Q: The target is a pentapeptide repeat-containing protein, or possibly one domain of it, and the binder is a nanobody.

Target sequence: MAEGTFKKVNFKEAVLSKAYAKAADFEGADFSNAVVDRVSFDGSNLKGSIFSNAVLSGTSFVGADLTDSDFTDTYMGEFNLRELCKNPTLKGTNPVTQAPTKESAGCK

Starting nanobody: QVQLQESGGGLVQAGGSLTLSCAVSGLTSSINAMGWFRQAPGKEREFVAAIIKIKDRTYYTDSVKGRFTISRDNAKNTVFLQMNSLKPEDTAVYYCAARQKKGPMTIDGAGSYDYWGQGTQVTVSS

The two are predicted to dock like this:
């Protein structure tokens, strides 16, 4: 998955544990209800991506573009949430689900 | 409302095993996660293990990985904690917890859980 192109791909309910997804293009990809724990999305394009009800424990988003993403009802550890909320691109509104990005993740 | 009842605690020698059970009753259809926490004397309550409804994914604190296994029996609304290779530092009151509320969840955060049992004592002697 690293450096690949997966724009708007349907990953609903998929199991992607420990996948290498660095520097890839996931713009608009749908990870709803997926198990996406211990995955690296470092440096990936996740603009407009959907993680509704996804399991994200241990997943990294360092340097990822999270603009307009949806993190509604996600599952992660306290440390992982703090790191997610520091990402400066965690902003906007998902064009499909209408979820406000930062609020959907539970960031203060 | 949801009610939780733990059982299976007791006194065990180091190296031994115990299975804790948590019977869940009441309005259980919307429970999306179950967990075990523990509190040793003089310490704060700490996360032990959780199982979430999505694909029955399990999570453990580092000190119990490889020794403890959380599981559930959907037909009986029961969650289990199999504890193997027990150590004196595992001595604590063990609490079952359940989550029904919506919103993002911190799996290891006690504040993410809505319902709690009364606790069961586990004592591991050297």
């Amino acid at each position: 998955m690293a450096e690949g192109t997966f724009k708007k791909v349907n990953f609903k309910e998929a199991v992607l544990s420990k996948a290498y997804a660095k520097a890839a293009d996931f713009e608009g990809a749908d990870f709803s209800n997926a198990v996406v724990d211990r995955v690296s999305f470092d440096g990936s394009n996740l603009k407009g991506s959907i993680f509704s009800n996804a399991v994200l424990s241990g997943t990294s988003f360092v340097g990822a573009d999270l603009t307009d993403s949806d993190f509604t009802d996600t599952y992660m550890g306290e440390f992982n949430l703090r790191e997610l909320c520091k990402n400066p691109t965690l902003k906007g509104t998902n064009p499909v689900t209408q979820a406000p990005t930062k609020e959907s993740a539970g960031c203060k | 409302q949801v009610q939780l009842q733990e059982s299976g605690g007791g006194l065990v020698q180091a190296g031994g095993s115990l299975t804790l059970s948590c019977a869940v009753s009441g309005l259980t259809s919307s429970i999306n996660a179950m967990g075990w926490f523990r509190q040793a004397p003089g310490k704060e309550r700490e996360f032990v293990a959780a199982i979430i409804k999505i694909k029955d994914r399990t999570y453990y604190t580092d000190s119990v990985k490889g020794r403890f296994t959380i599981s559930r029996d959907n037909a009986k609304n029961t969650v289990f904690l199999q504890m193997n290779s027990l150590k004196p530092e595992d001595t604590a009151v063990y609490y079952c917890a359940a989550r029904q509320k919506k919103g993002p969840m911190t799996i290891d955060g006690a504040g993410s859980y809505d319902y709690w049992g009364q606790g069961t004592q586990v004592t591991v002697s050297s």

Where is the site?

A: It spans target loops around residues 33–37, 53–57 and 71–77, plus helical residues including Glu78 and Ser104. Numbering runs sequentially along each chain, not by an antibody scheme. All structures and outcomes here are model predictions, and none comes from an experiment. Each round makes replacements in the template, the best nanobody so far, and is judged against it.

Q: Round 1 makes p.Ile52Leu in CDR2, with p.Met105Leu and p.Ile107Trp in CDR3. What happens?

A: The starting nanobody has no reliable placement on the target, so the old residues have no assignable contacts. The combination is expected to hurt. The variant cannot be placed either, which leaves the cause unclear.

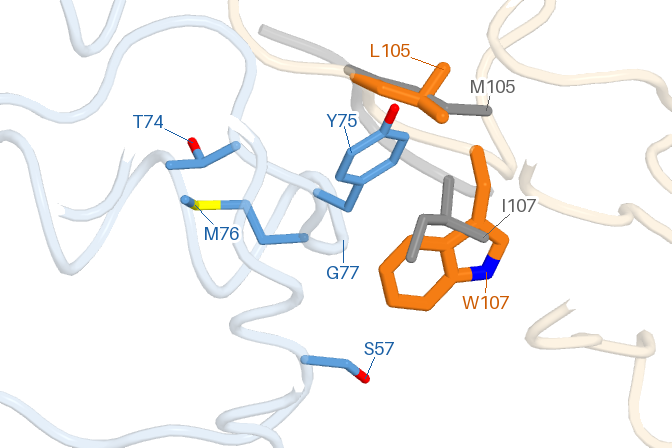
Binder replacements p.Ile107Trp and p.Met105Leu near target Tyr75 and Met76, with old side chains gray, new ones orange and target residues blue. The close-ups each come from a single predicted structure, whose polar contacts are dashed; the discussion ignores those that don't recur across predictions.

Q: What about p.Ile54Met, in CDR2, for round 2?

A: Ile54 likewise has no known partner. This variant is predicted to bind more weakly and is set aside. Its position remains uncertain, so no contact explains the result.

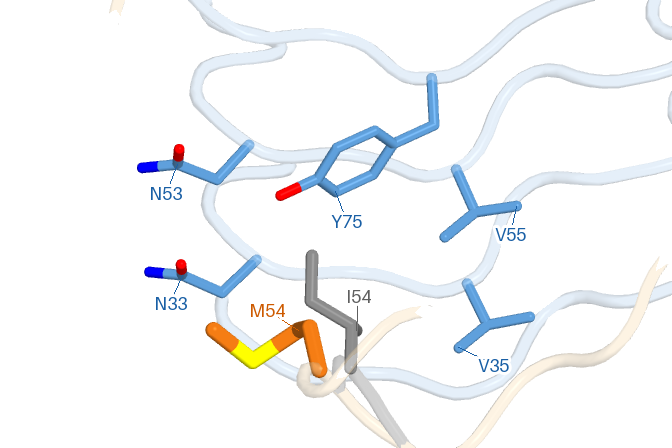
Binder p.Ile54Met with target Asn33, Val55 and Tyr75.

Q: Round 3 combines p.Lys55Phe and p.Arg57Tyr in CDR2 with p.Pro104Asn in CDR3. How does it fare?

A: None of the old residues has a dependable contact. Together the replacements are predicted to boost binding greatly, and this becomes the template.

A well-defined complex appears. Phe55 rests on target Glu13, Val15 and Val35. Tyr57 lies against target Val35, Asp37 and Val55 and hydrogen-bonds to target Asp37 and Ser57. Asn104 hydrogen-bonds to target Thr74 and the backbone of target Phe71 and Ser104, and touches target Ala105. Aromatic rings probably suit the valine patch better than charged chains, while an amide can both donate and accept hydrogen bonds. The credit cannot be divided among the three.

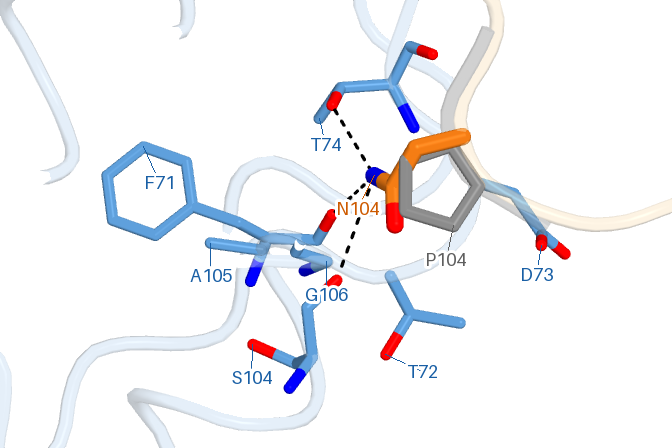
Binder p.Pro104Asn with target Phe71, Thr74 and Ser104.

Q: And round 4, with p.Phe55Arg, p.Tyr57Ser and p.Asn104Pro?

A: These residues make the contacts just described. Replacing them is expected to hurt badly. The model can no longer place the nanobody, plausibly because both rings are gone and proline lacks asparagine's hydrogen-bonding groups. The round 3 template stays.

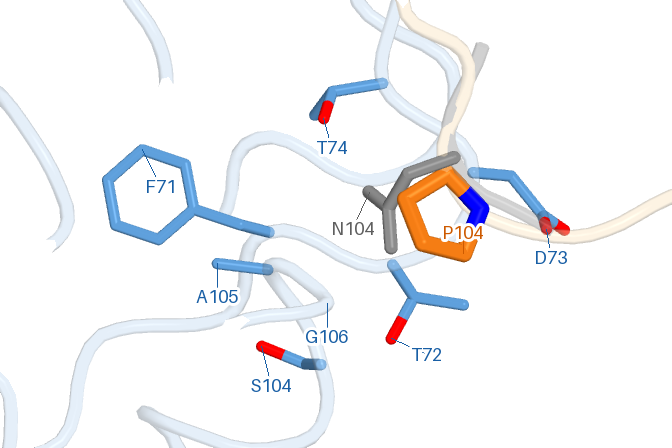
Binder p.Asn104Pro with target Phe71, Thr74 and Ser104.

Q: Round 5 changes CDR3 with p.Asn104Ser, p.Thr106Val and p.Ile107Val. What follows?

A: Asn104 links target Phe71, Thr74 and Ser104, and Thr106 leans on target Glu78. Ile107 covers target Tyr75 and Met76, pairing backbone to backbone with the latter. The trio is predicted to diminish binding and is dropped.

Both valines keep their predecessors' contacts. The new serine bonds instead to the backbone of target Asp73 and Thr74, and binder Tyr57 loses its bond to target Ser57. Serine may be too short to bridge the same partners, though it is not tested alone.

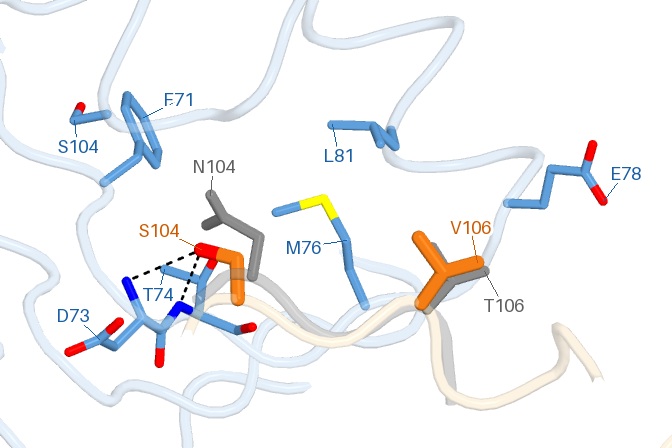
Binder p.Asn104Ser and p.Thr106Val with target Asp73, Thr74 and Glu78.

Q: How do p.Ile52Phe, p.Tyr59Ala and p.Gly103Ile do in round 6?

A: In CDR2, Ile52 touches target Tyr75 and Tyr59 touches target Ser57. In CDR3, the backbone of Gly103 hydrogen-bonds to target Asp73. The variant is predicted to bind far more weakly. No dependable arrangement remains, and crowding at 52 or 103, or lost packing at 59, could be responsible.

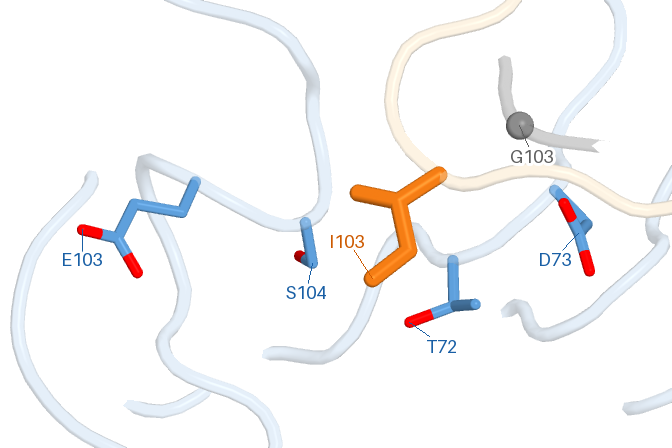
Binder p.Gly103Ile with target Thr72 and Asp73.

Q: Round 7 is p.Met105Trp alone. What does it do?

A: Met105 lies on target Tyr75, and its backbone hydrogen-bonds to the backbone of target Thr74 and Met76. Tryptophan is expected to hurt severely. The complex becomes uncertain, suggesting that a rigid double ring cannot follow methionine's flexible path while the backbones stay paired.

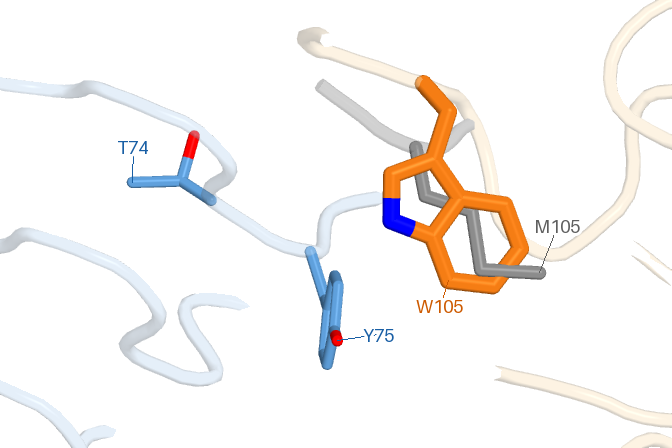
Binder p.Met105Trp with target Thr74 and Tyr75.

Q: What comes of p.Gly103Lys in round 8?

A: Gly103 reaches target Asp73 through its backbone. Lysine is predicted to diminish binding sharply. Despite the prospect of a salt bridge, the nanobody loses its defined position. Glycine may allow a loop shape that residues with side chains adopt less easily.

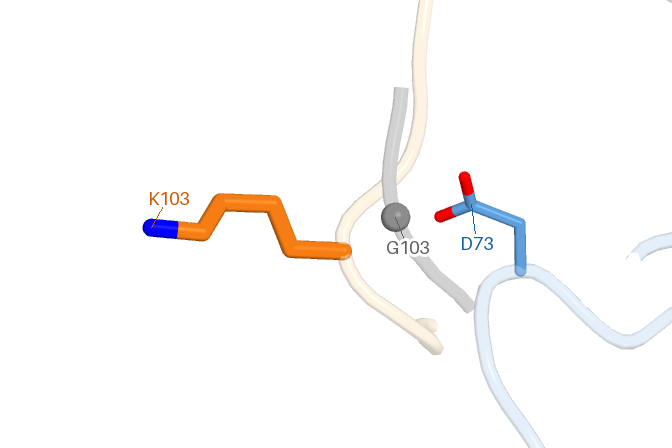
Binder p.Gly103Lys with target Asp73.

Q: Round 9 brings p.Asn32Arg in CDR1, p.Phe55Leu and p.Gly103Arg. What is the result?

A: Asn32 only grazes target Tyr75, Phe55 covers target Glu13, Val15 and Val35, and Gly103 bonds to target Asp73. This design is predicted to bind more weakly, so the template is unchanged.

Arg32 brushes target Asn53 and Tyr75, Leu55 keeps only target Val35, and Arg103 skims target Asp73 without the backbone bond. Reduced packing and the missing bond may both matter. The complex is still defined, so a side chain at 103 can sometimes be accommodated.

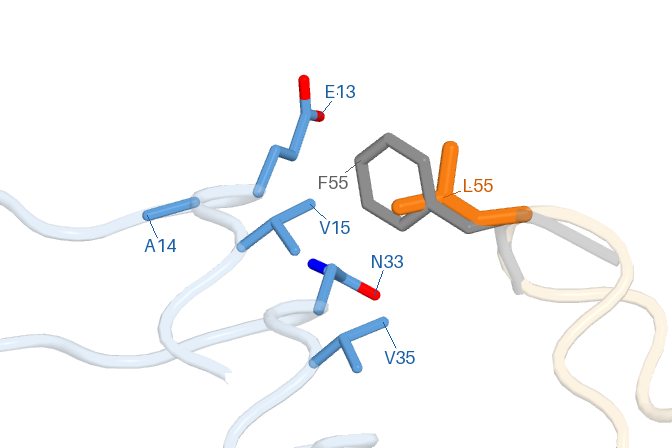
Binder p.Phe55Leu with target Glu13, Val15 and Val35.

Q: And p.Ile52Ser, p.Gly103Arg and p.Thr106Trp in round 10?

A: The old residues meet target Tyr75, Asp73 and Glu78, respectively. A large loss is predicted: this variant is expected to bind much more weakly. It has no trustworthy placement. Since round 9 keeps one with Arg103, lost nonpolar contact at 52 or added bulk at 106 may contribute.

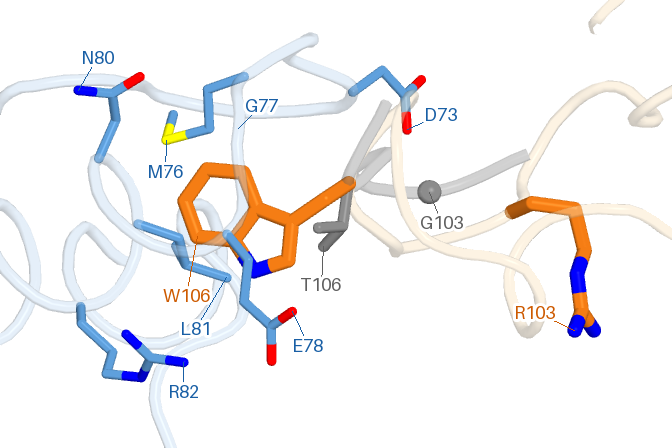
Binder p.Thr106Trp and p.Gly103Arg, laid onto the template's pose, with target Asp73, Glu78 and Leu81.

Q: Round 11 reverses a CDR3 charge with p.Asp108Lys. How does that go?

A: Asp108 hydrogen-bonds to the backbone of target Glu78, while sitting near that residue's negative side chain. The reversal is expected to hurt a great deal. The model no longer settles on a complex. Aspartate probably accepts a bond from the backbone NH, which lysine's side chain cannot do, and that may outweigh the repulsion.

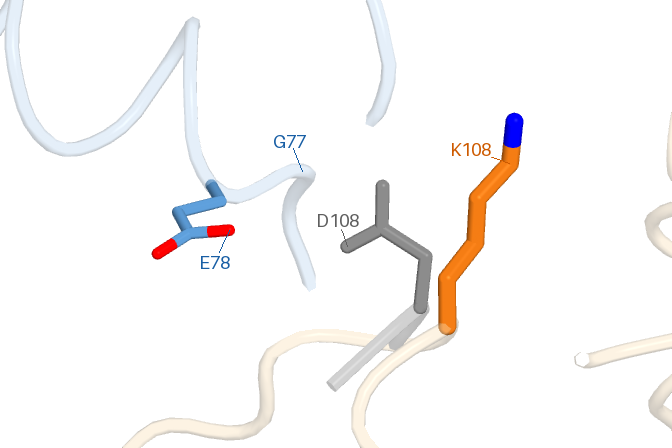
Binder p.Asp108Lys with target Gly77 and Glu78.

Q: What about round 12, with p.Ile54Val, p.Tyr59Asn and p.Asn104Ser?

A: Ile54 sits against target Asn53, Val55 and Tyr75, Tyr59 against target Ser57, and Asn104 makes its hydrogen-bond bridge. The set is predicted to diminish binding heavily. No contacts can be read with confidence. All three side chains shrink, and since serine at 104 leaves a defined complex in round 5, the CDR2 changes may add to the loss.

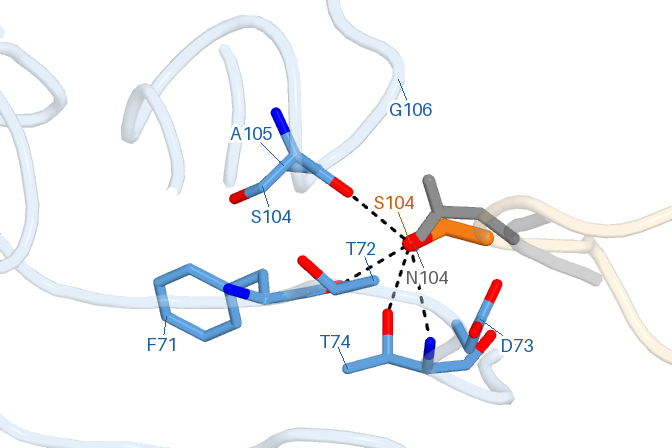
Binder p.Asn104Ser with target Phe71, Thr74 and Ser104.

Q: Round 13 tries p.Met105Leu by itself. What is predicted?

A: Met105 supplies backbone pairing and contact with target Tyr75. With leucine, the nanobody is predicted to bind far more weakly. Leu105 merely brushes target Thr74, and both the pairing and the tyrosine contact vanish. Taken with tryptophan, this suggests the position needs a slender, unbranched chain as well as a nonpolar one.

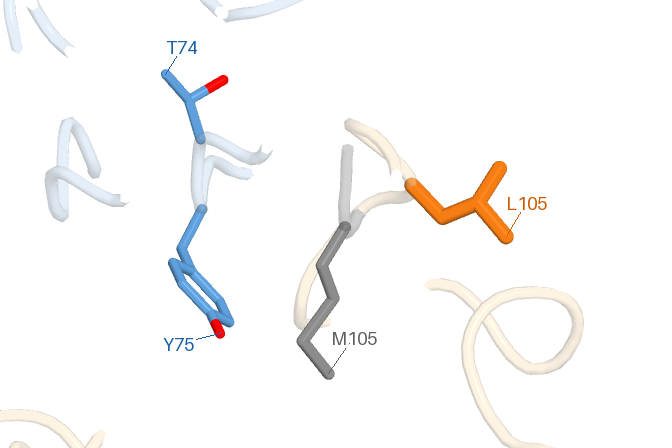
Binder p.Met105Leu with target Thr74 and Tyr75.

Q: How does p.Asn32Ile fare in round 14?

A: Asn32 is at the fringe of target Tyr75. Isoleucine is expected to help, and it is carried into the template. It too only grazes that ring, while binder Ile54 gains contact with target Asn33 and loses target Tyr75. A nonpolar neighbor may suit the tyrosine better, but the contacts do not clearly explain the gain.

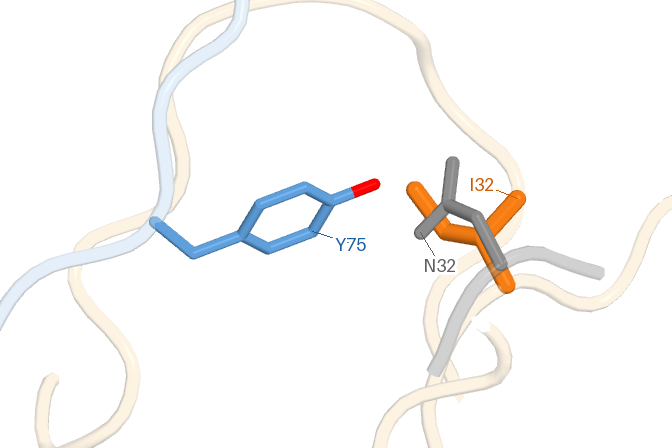
Binder p.Asn32Ile with target Tyr75.

Q: Round 15 applies p.Ile54Met to this template. What happens?

A: Ile54 now rests on target Asn33. Methionine is predicted to boost binding, and the variant becomes the template.

Met54 itself hardly reaches target Asn33, but binder Ile32 settles onto target Tyr75, and binder Phe55 gains target Asn33 and Val55. Removing isoleucine's branch may let these neighbors sit closer. The same replacement is expected to hurt in round 2, before Phe55 and Ile32 are present, so its value appears to depend on context.

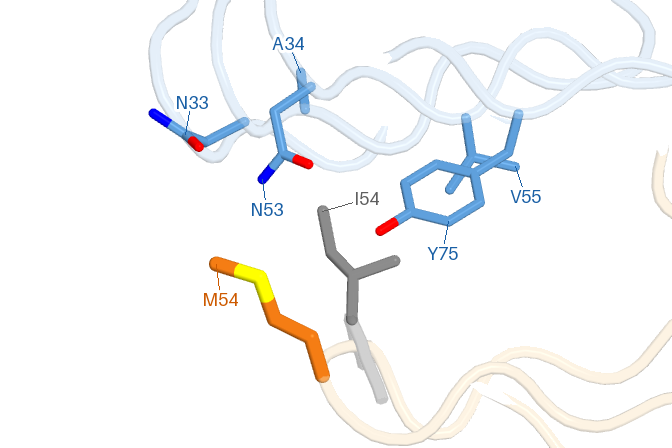
Binder p.Ile54Met with target Asn33, Val55 and Tyr75.

Q: And p.Arg99Lys, in CDR3, for round 16?

A: Arg99 has no lasting contact with the target. Predicted binding is essentially unchanged, and the template keeps arginine. Lys99 also stays clear, although binder Lys102 picks up contact with target Asp73. Keeping the same charge away from the interface probably disturbs little.

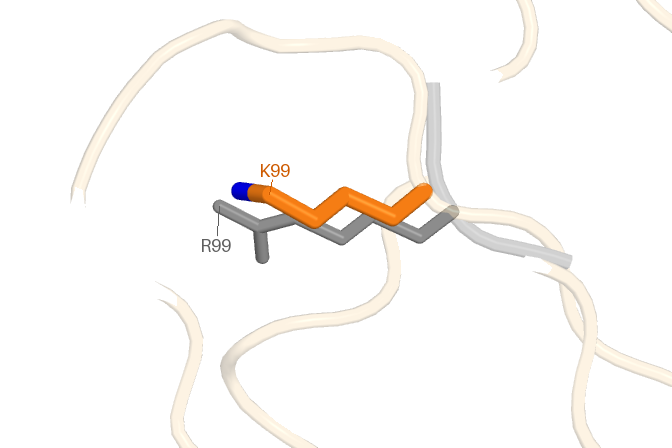
Binder p.Arg99Lys, with no target residue close enough to draw.

Q: What does p.Asn104Thr do in round 17?

A: Asn104 hydrogen-bonds to target Thr74 and the backbone of target Phe71 and Ser104. Threonine is expected to hurt greatly. It keeps both bonds to the backbone and touches target Thr74 and Ala105, while binder Thr106 gains target Leu81. The hydrogen bond to target Thr74 is gone, however. As with serine, a short hydroxyl side chain seems unable to do everything the amide does.

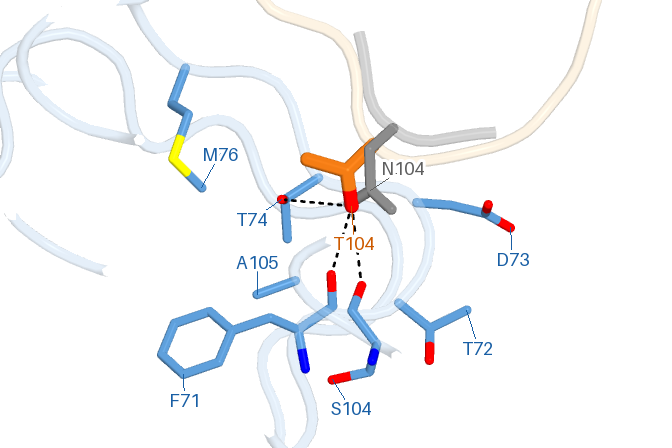
Binder p.Asn104Thr with target Phe71, Thr74 and Ser104.

Q: Which design is best overall?

A: The round 15 template, carrying p.Asn32Ile, p.Ile54Met, p.Lys55Phe, p.Arg57Tyr and p.Pro104Asn. It is predicted to bind far more tightly than the starting nanobody, with a confidently modelled interface.

Final nanobody: QVQLQESGGGLVQAGGSLTLSCAVSGLTSSIIAMGWFRQAPGKEREFVAAIIKMFDYTYYTDSVKGRFTISRDNAKNTVFLQMNSLKPEDTAVYYCAARQKKGNMTIDGAGSYDYWGQGTQVTVSS

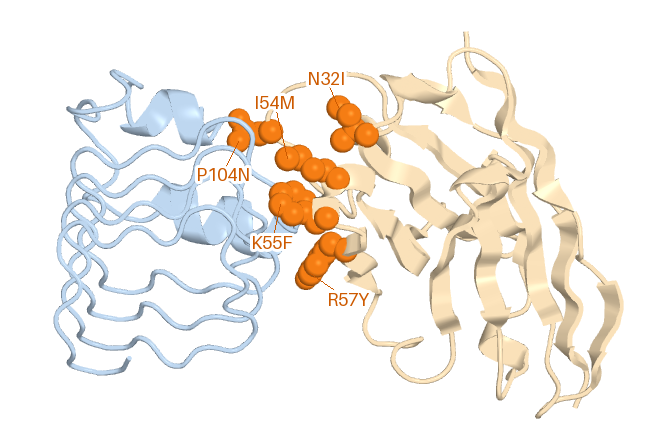
The whole final complex, with the target pale blue, the binder pale orange and side chains that differ from the start as orange spheres.

Q: What does this target want from a binder?

A: The predictions favor a CDR3 that pairs with the target backbone at Thr74 and Met76, through binder Met105 and Ile107. Around that pairing they favor glycine at binder position 103, asparagine's amide at 104, and aspartate at 108 to meet the backbone of target Glu78, which binder Thr106 also touches.

They also favor nonpolar side chains around target Tyr75, supplied by binder Ile32, Ile52, Phe55, Met105 and Ile107. The aromatic binder residues Phe55 and Tyr57 cover target Val35 and Val55, with the tyrosine also bonding to target Asp37 and Ser57, and binder Tyr59 resting beside that serine. Methionine at binder position 54 is favored once these neighbors are in place.

The replacements to avoid, by these predictions, are leucine or tryptophan at binder position 105, threonine and probably serine at 104, and lysine at 103 or 108, however inviting the nearby target acids look. Support for the remaining positions is less direct, because they change only in combination.